# Fitting a nanobody to a bacterial KOW domain

How can a binder cover exposed aromatic rings while accommodating the charges and backbone groups beside them? This site on a bacterial KOW domain-containing protein poses that problem: its strands display tryptophan, phenylalanine and tyrosine among polar residues.

The target sequence: MSSKIQIGDHVKIHLGSKHGDKAGWYEGKVIKIDPYSKHRSFYWVELDESAQTILNIKQISVFNPKNIEKIEE

The starting nanobody (VHH): EVQLLESGGGEVQPGGSLRLSCAASGFTSDLAIMSWYRQAPGKQREWVSVITITGYAVYAESVKGRFTISRDNAKNTLYLQMSSLRAEDTAVYYCTSAKLSDTLYPNDADYWGQGTLVTVKP

The two are predicted to dock like this:
């Protein structure tokens, strides 16, 4: 399967409803994958400029694989 | 419950160095991300640096190259090695941690220490 997320991939990440009006999907690029266990890694994503403005942060970590998806070009 | 206790603050001359320590207790999942914040008099609290339990570190631009965050998981201790200190680094420095969560901001902080004062003389 070629769907495995790698450093450099264009991705979308999900912020759930606990984030209030900032909940939703945001795009960025994977800049680091930091393994935690066999089935979980911290995916560090540098957000695109619109997401950085909305969230007031340059990068965010996604831990749940359901909250990050590769965007194929 | 997580307990965080900072130490190592003090007075230092410009260009000097200090090493802050933070003794932590709690479950590993409550210490998955540990961070340093600082707050100068009259300013808003500012994120300084974060380190994950596996050792990946991220720094604010204002401290990159001058500060080094590290952690010793066996001792549950977080460190901040500060060098090339400037007057604008004067602040109360806080140790923080964040629980494992589905999505983590680098500036997430669920638990806070009491802080340790760093004063860089003018």
């Amino acid at each position: 399967m070629s769907s495995k997320i790698q450093i450099g991939d264009h991705v979308k990440i999900h912020l759930g409803s606990k984030h209030g009006d900032k909940a939703g999907w945001y795009e960025g690029k994977v800049i680091k994958i930091d393994p935690y266990s066999k089935h979980r890694s911290f995916y560090w994503v540098e957000l695109d400029e619109s997401a950085q403005t909305i969230l007031n942060i340059k990068q965010i970590s996604v831990f749940n694989p359901k909250n990050i998806e590769k965007i194929e070009e | 419950e997580v307990q965080l206790l900072e130490s190592g603050g003090g007075e230092v001359q410009p260009g000097g160095s200090l090493r802050l320590s933070c003794a932590a207790s709690g479950f590993t999942s409550d210490l998955a991300i540990m961070s340093w914040y600082r707050q100068a008099p009259g300013k808003q609290r500012e994120w300084v640096s974060v380190i994950t339990i596996t050792g990946y570190a991220v720094y604010a631009e204002s401290v990159k190259g001058r500060f080094t965050i590290s952690r010793d998981n066996a001792k549950n201790t977080l460190y901040l090695q500060m060098s090339s200190l400037r007057a604008e680094d004067t602040a109360v420095y806080y140790c923080t941690s964040a629980k494992l969560s589905d999505t983590l901001y680098p500036n997430d902080a669920d638990y806070w220490g009491q802080g340790t004062l760093v004063t860089v003389k003018p």

Structures and outcomes alike are computed, not measured, and each binding change reflects how a structure prediction model rates that variant's interface. Numbering runs sequentially along each chain rather than following an antibody scheme. Target residues are marked as such, and all others belong to the nanobody, whose binding loops are CDR1, CDR2 and CDR3. Each round modifies the running best and is compared with it.

## Round 1: I33F

Problem: I33 in CDR1 makes no steady contact with the target. What does phenylalanine do here?

Solution: The predicted gain is large, and I33F enters the running best. F33 reaches target F42, W44 and S61. Its broad ring probably covers an aromatic surface that isoleucine leaves open.

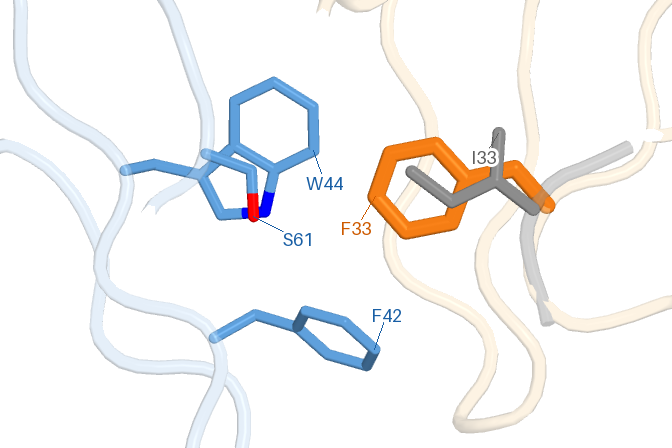
I33F beside target F42, W44 and S61, with the old side chain gray, the new one orange and target residues blue. Here and below, any dashes link polar atoms that lie close in one sampled model; only those that persist from model to model count as bonds in the text.

## Round 2: Y105I

Problem: Y105 in CDR3 lies against target H19, I57 and I60. How does isoleucine compare?

Solution: It is expected to reduce affinity, so Y105 stays. I105 keeps target I57 and I60 but loses target H19. P106 also leaves target I57, while D108 gains a salt bridge to target K18. The smaller side chain seems to cover this patch less fully.

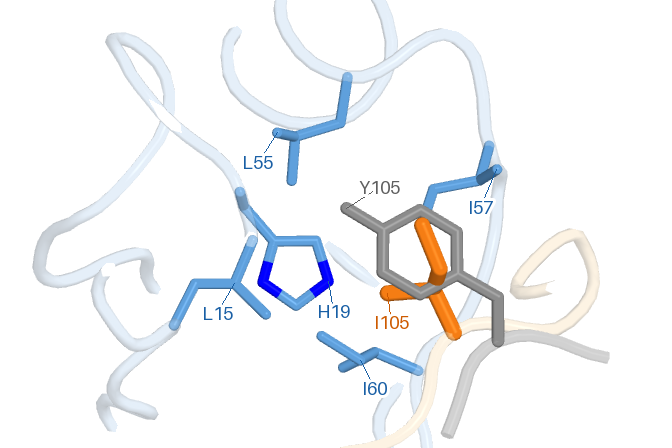
Y105I among target L15, H19, L55, I57 and I60.

## Round 3: Y56F

Problem: Y56 in CDR2 rests on target K32, D34 and W44. What follows when phenylalanine removes its hydroxyl?

Solution: A predicted loss follows, and tyrosine remains. F56 keeps target K32 and W44 but loses target D34, although Y105 gains a hydrogen bond to target H19. The hydroxyl may suit this charged border of the aromatic patch.

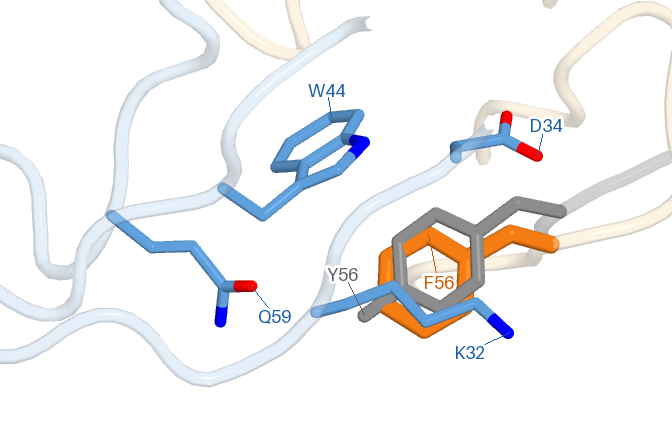
Y56F with target K32, D34, W44 and Q59.

## Round 4: F33L

Problem: F33 meets target F42, W44 and S61. How does leucine, hydrophobic but ringless, fare?

Solution: It is far inferior by the score, and F33 is retained. L33 only grazes target W44. Elsewhere, T54 gains packing against target D34, and Y56 a hydrogen bond to target Q59. Since both leucine and isoleucine trail phenylalanine, the ring's reach and flat face probably matter.

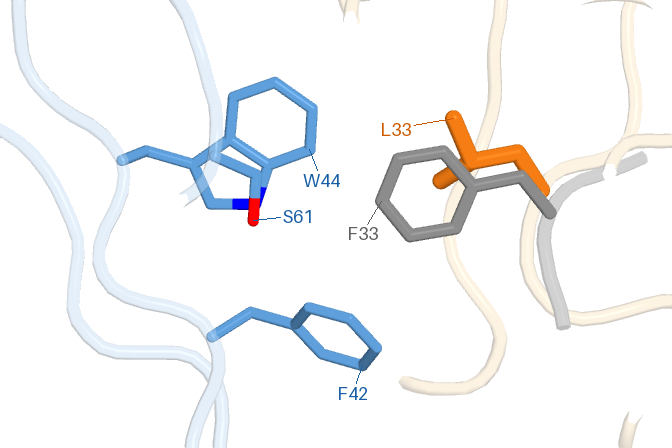
F33L facing target F42, W44 and S61.

## Round 5: Y56M

Problem: The Y56 side chain spans target K32, D34 and W44. What happens with flexible methionine?

Solution: The substitution is expected to hurt and is dropped. M56 touches the same residues, so the contacts alone do not explain the result. Together with Y56F, it suggests a preference for a ring bearing a polar tip.

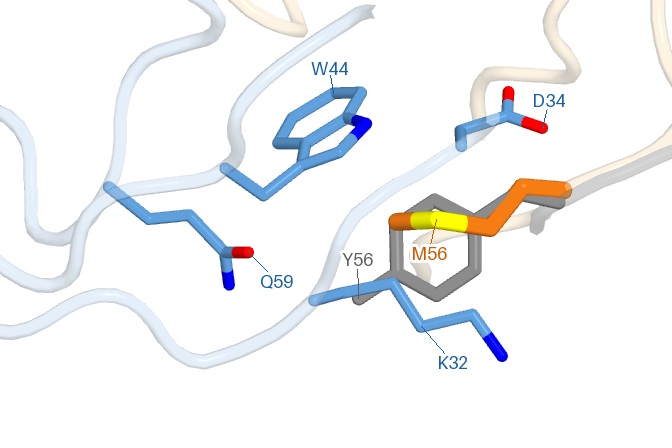
Y56M beside target K32, D34, W44 and Q59.

## Round 6: T52Q

Problem: T52 in CDR2 hydrogen-bonds to target D34 and leans on target W44. What does the longer glutamine bring?

Solution: It brings a large predicted loss, so T52 stays. Q52 hydrogen-bonds to target D34, W44 and S61 and lies against target F42 and W44. These richer contacts do not account for the loss, though fitting a longer polar group here may carry a cost in strain or lost hydration.

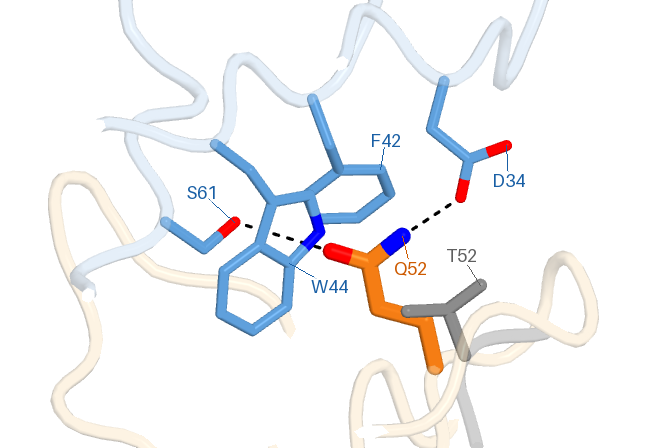
T52Q among target D34, F42, W44 and S61.

## Round 7: T52R

Problem: T52 sits between acidic target D34 and aromatic target W44. How does positively charged arginine fare there?

Solution: By the model, the variant is far less likely to bind, and it is set aside. It cannot be placed reliably on the target, so its contacts are unknown. As with glutamine, excess length is a plausible cause.

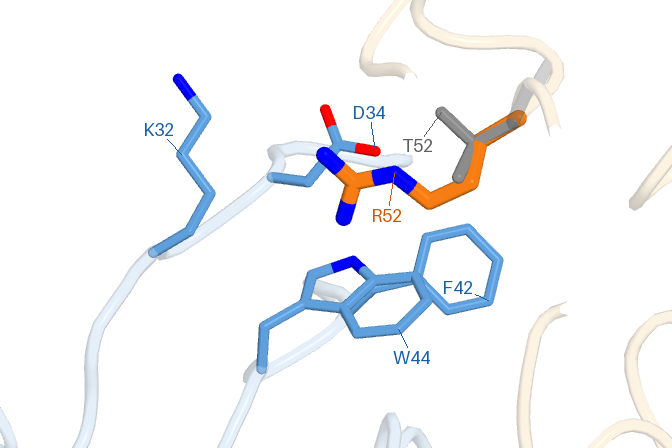
The T52R variant laid onto the earlier design's pose, with target K32, D34, F42 and W44.

## Round 8: T54V+Y56W+L104V

Problem: In CDR2, T54 hydrogen-bonds to target D34, and Y56 covers target K32, D34 and W44. In CDR3, L104 pairs its backbone with that of target S61. What do valine, tryptophan and valine do in their places?

Solution: Together they are expected to reduce affinity sharply, and none is kept. The modelled arrangement is too uncertain to read. Tryptophan's bulk could contribute, but no substitution can be singled out.

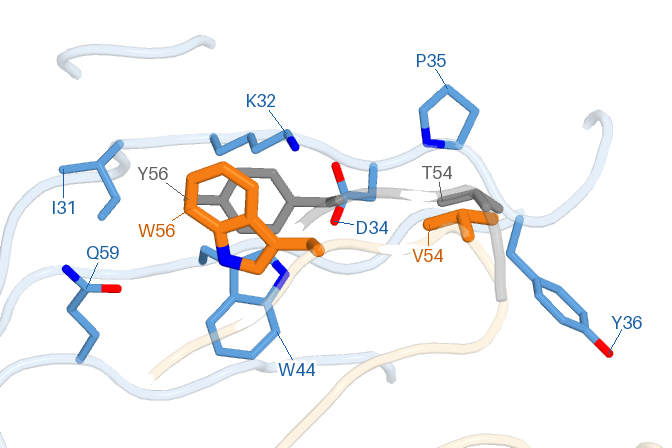
Y56W and T54V near target K32, D34, P35, Y36 and W44.

## Round 9: S101G+D102G+N107G

Problem: In CDR3, D102 makes backbone hydrogen bonds with target F63 and N64 and further contacts with the latter. S101 brushes target K18 and F63, and N107 brushes target I57. What if all become glycine?

Solution: The predicted loss is large, and the running best stands. G101 merely skims target N64, G102 skims target F63, and G107 has no steady partner. P106 leaves target W44, while E61 and T103 gain polar contacts. Glycine can form backbone bonds, so their loss at position 102 suggests a loosened loop.

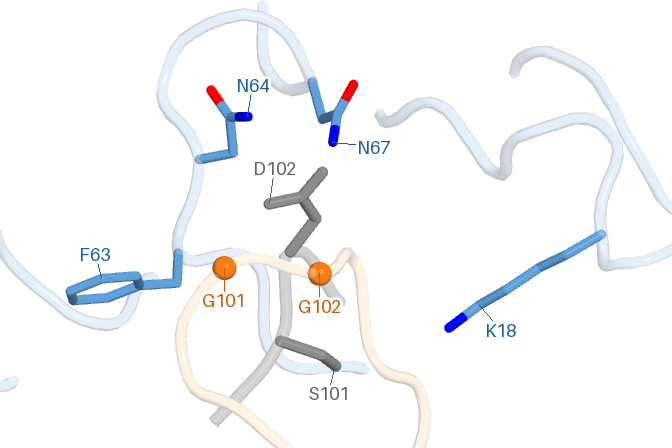
D102G and S101G with target K18, F63, N64 and N67.

## Round 10: T54G

Problem: T54 hydrogen-bonds to target D34. What happens when glycine removes its side chain?

Solution: T54G is expected to enhance affinity greatly and joins the running best. G54 only grazes target D34 and P35, but T52 now nestles against target D34, Y56 hydrogen-bonds to target Q59, and S101 to target K18. F33, T103 and Y105 each give up some packing. Glycine may let CDR2 turn and settle more comfortably, outweighing the lost bond.

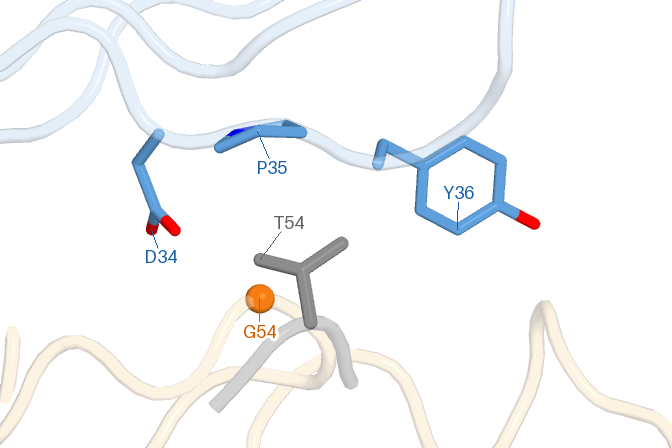
T54G next to target D34, P35 and Y36.

## Round 11: I53L+T103V+L104I

Problem: I53 in CDR2 touches target Y36. In CDR3, T103 meets target L15 and V62, and L104 bonds through its backbone to target S61. How do leucine, valine and isoleucine compare?

Solution: The set is superior by the score and is carried forward. L53 keeps target Y36, V103 meets target L15, I60 and N67, and I104 adds target F42 while retaining the backbone pairing. A32 also reaches target Y36, though S101 loses its bond to target K18. A closer hydrophobic fit is plausible, with credit belonging to the combination.

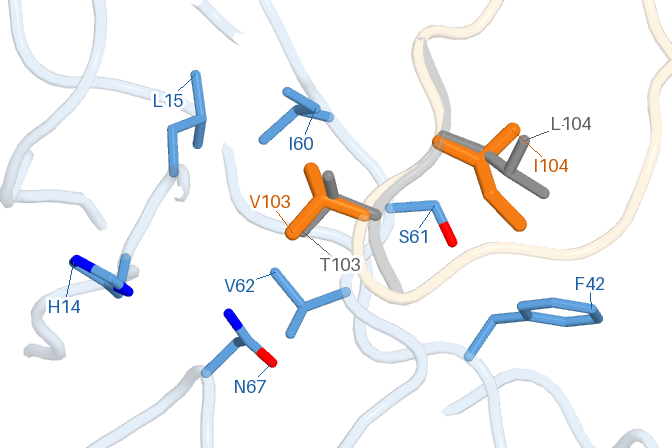
T103V and L104I among target L15, F42, I60, S61, V62 and N67.

## Round 12: N107R

Problem: N107 makes only glancing contact with target I57. What does arginine change?

Solution: It is expected to hurt badly, so N107 remains. R107 finds no steady partner, while Y105 regains target H19 and P106 regains target Q59. The contacts leave this loss unexplained, although asparagine might support the shape of CDR3.

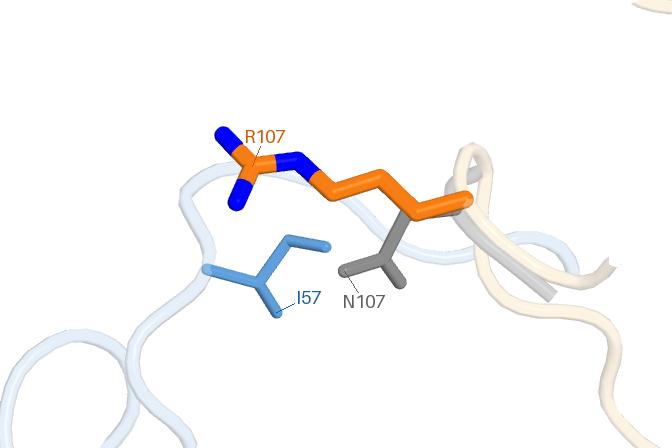
N107R near target I57.

## Round 13: A32W+G54N+D102N

Problem: A32 in CDR1 touches target Y36, G54 skims target D34 and P35, and D102 bonds to target F63 and N64. What comes of tryptophan at the first position and asparagine at the others?

Solution: The variant is far inferior by the score and is discarded. W32 meets target Y36 and F42, and N54 hydrogen-bonds to target D34 and P35. However, N102 loses the backbone bond to target F63, and L53, Y56 and V103 lose target Y36, D34 and L15, respectively. The added bulk may displace established contacts.

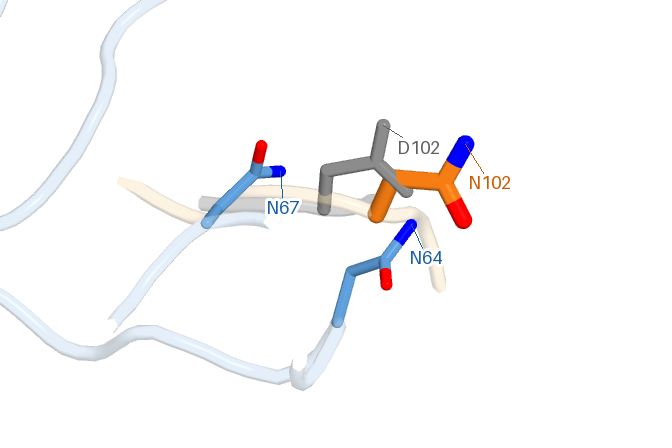
D102N beside target N64 and N67.

## Round 14: L100I+D102Q+I104N

Problem: In CDR3, L100 lies against target Y36, F42 and F63, D102 bonds to target F63 and N64, and I104 contacts target F42 and S61. How do isoleucine, glutamine and asparagine fare?

Solution: They give a predicted loss, leaving the running best unchanged. I100 keeps the aromatic partners, and the backbone pairing survives. Q102 trades a hydrogen bond to target N64 for one to target N67, while N104 loses target F42. Reduced hydrophobic cover may contribute, but the effects are not separated.

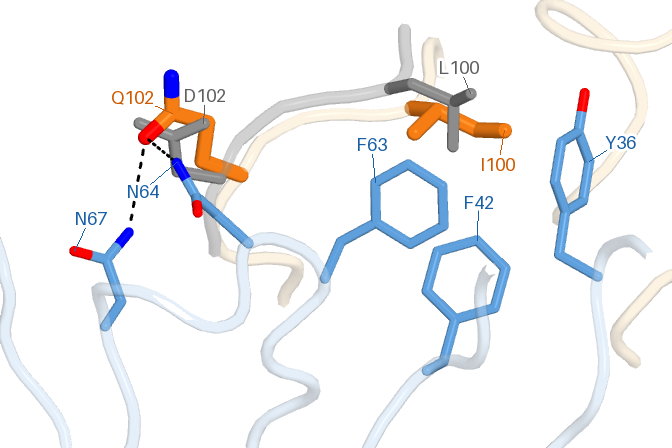
D102Q and L100I with target Y36, F42, F63, N64 and N67.

## Round 15: T52P

Problem: T52 now fits against target D34 and W44, hydrogen-bonding to the former. What does compact, rigid proline do?

Solution: Proline is expected to reduce affinity steeply, and threonine stays. P52 touches target F42 in place of both former partners. It lacks a hydroxyl and constrains the backbone, so small size alone appears insufficient here.

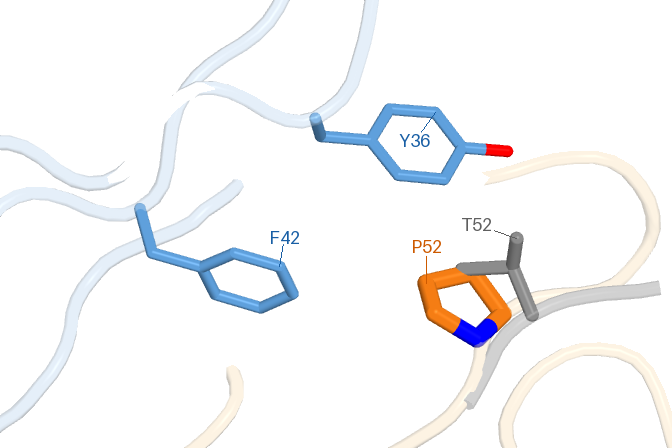
T52P near target Y36 and F42, with the old binder laid onto the new pose.

## Round 16: L53H+V58Y+I104Y

Problem: L53 touches target Y36, V58 in CDR2 meets target W44 and Q59, and I104 contacts target F42 and S61. What if histidine and two tyrosines put rings at these positions?

Solution: By the model, binding becomes far less likely, and the set is not adopted. No dependable arrangement emerges. Crowding is possible, but cannot be assigned to any one ring.

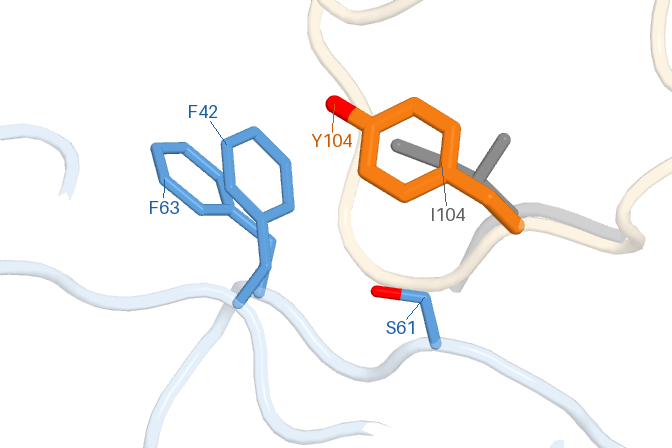
I104Y with target F42, S61 and F63.

## What does this target want from a binder?

The overall best carries I33F+I53L+T54G+T103V+L104I. It shows a large predicted gain over the start, and its interface is modelled with confidence.

Its sequence: EVQLLESGGGEVQPGGSLRLSCAASGFTSDLAFMSWYRQAPGKQREWVSVITLGGYAVYAESVKGRFTISRDNAKNTLYLQMSSLRAEDTAVYYCTSAKLSDVIYPNDADYWGQGTLVTVKP

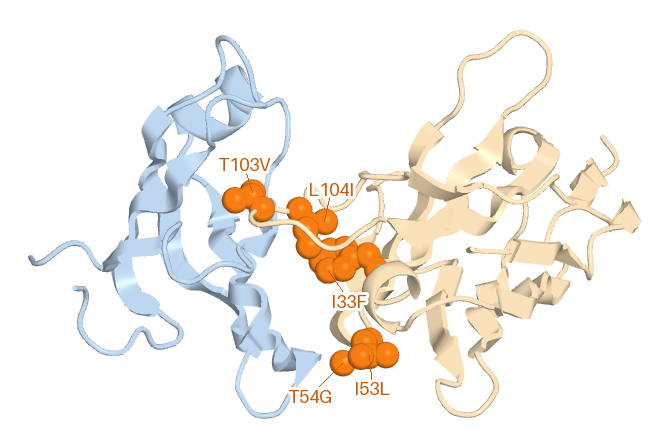
The whole final complex, with the target pale blue, the binder pale orange and side chains that differ from the start as orange spheres.

The predictions favor phenylalanine at position 33 over target F42 and W44, with modest aliphatic side chains covering the surrounding rings. A32, L53 and L100 meet target Y36, L100 and I104 meet target F42, and V58 and P106 meet target W44.

Near target D34, they favor threonine at 52 for a short hydrogen bond donor, glycine at 54, and tyrosine at 56. In CDR3, they favor backbone pairing from D102 and I104 to target F63, N64 and S61, with V103 and Y105 covering the hydrophobic surface around target I60. Support for L53, V103 and I104 comes only from combined substitutions.

The predictions argue against aliphatic replacements for F33 or Y105, long side chains or proline at 52, losing the tyrosine at 56, arginine at 107, and several glycines in CDR3. Extra contacts alone are a poor guide: glutamine at 52 adds hydrogen bonds with a large predicted loss, while glycine at 54 gives up its position's bond with a large predicted gain.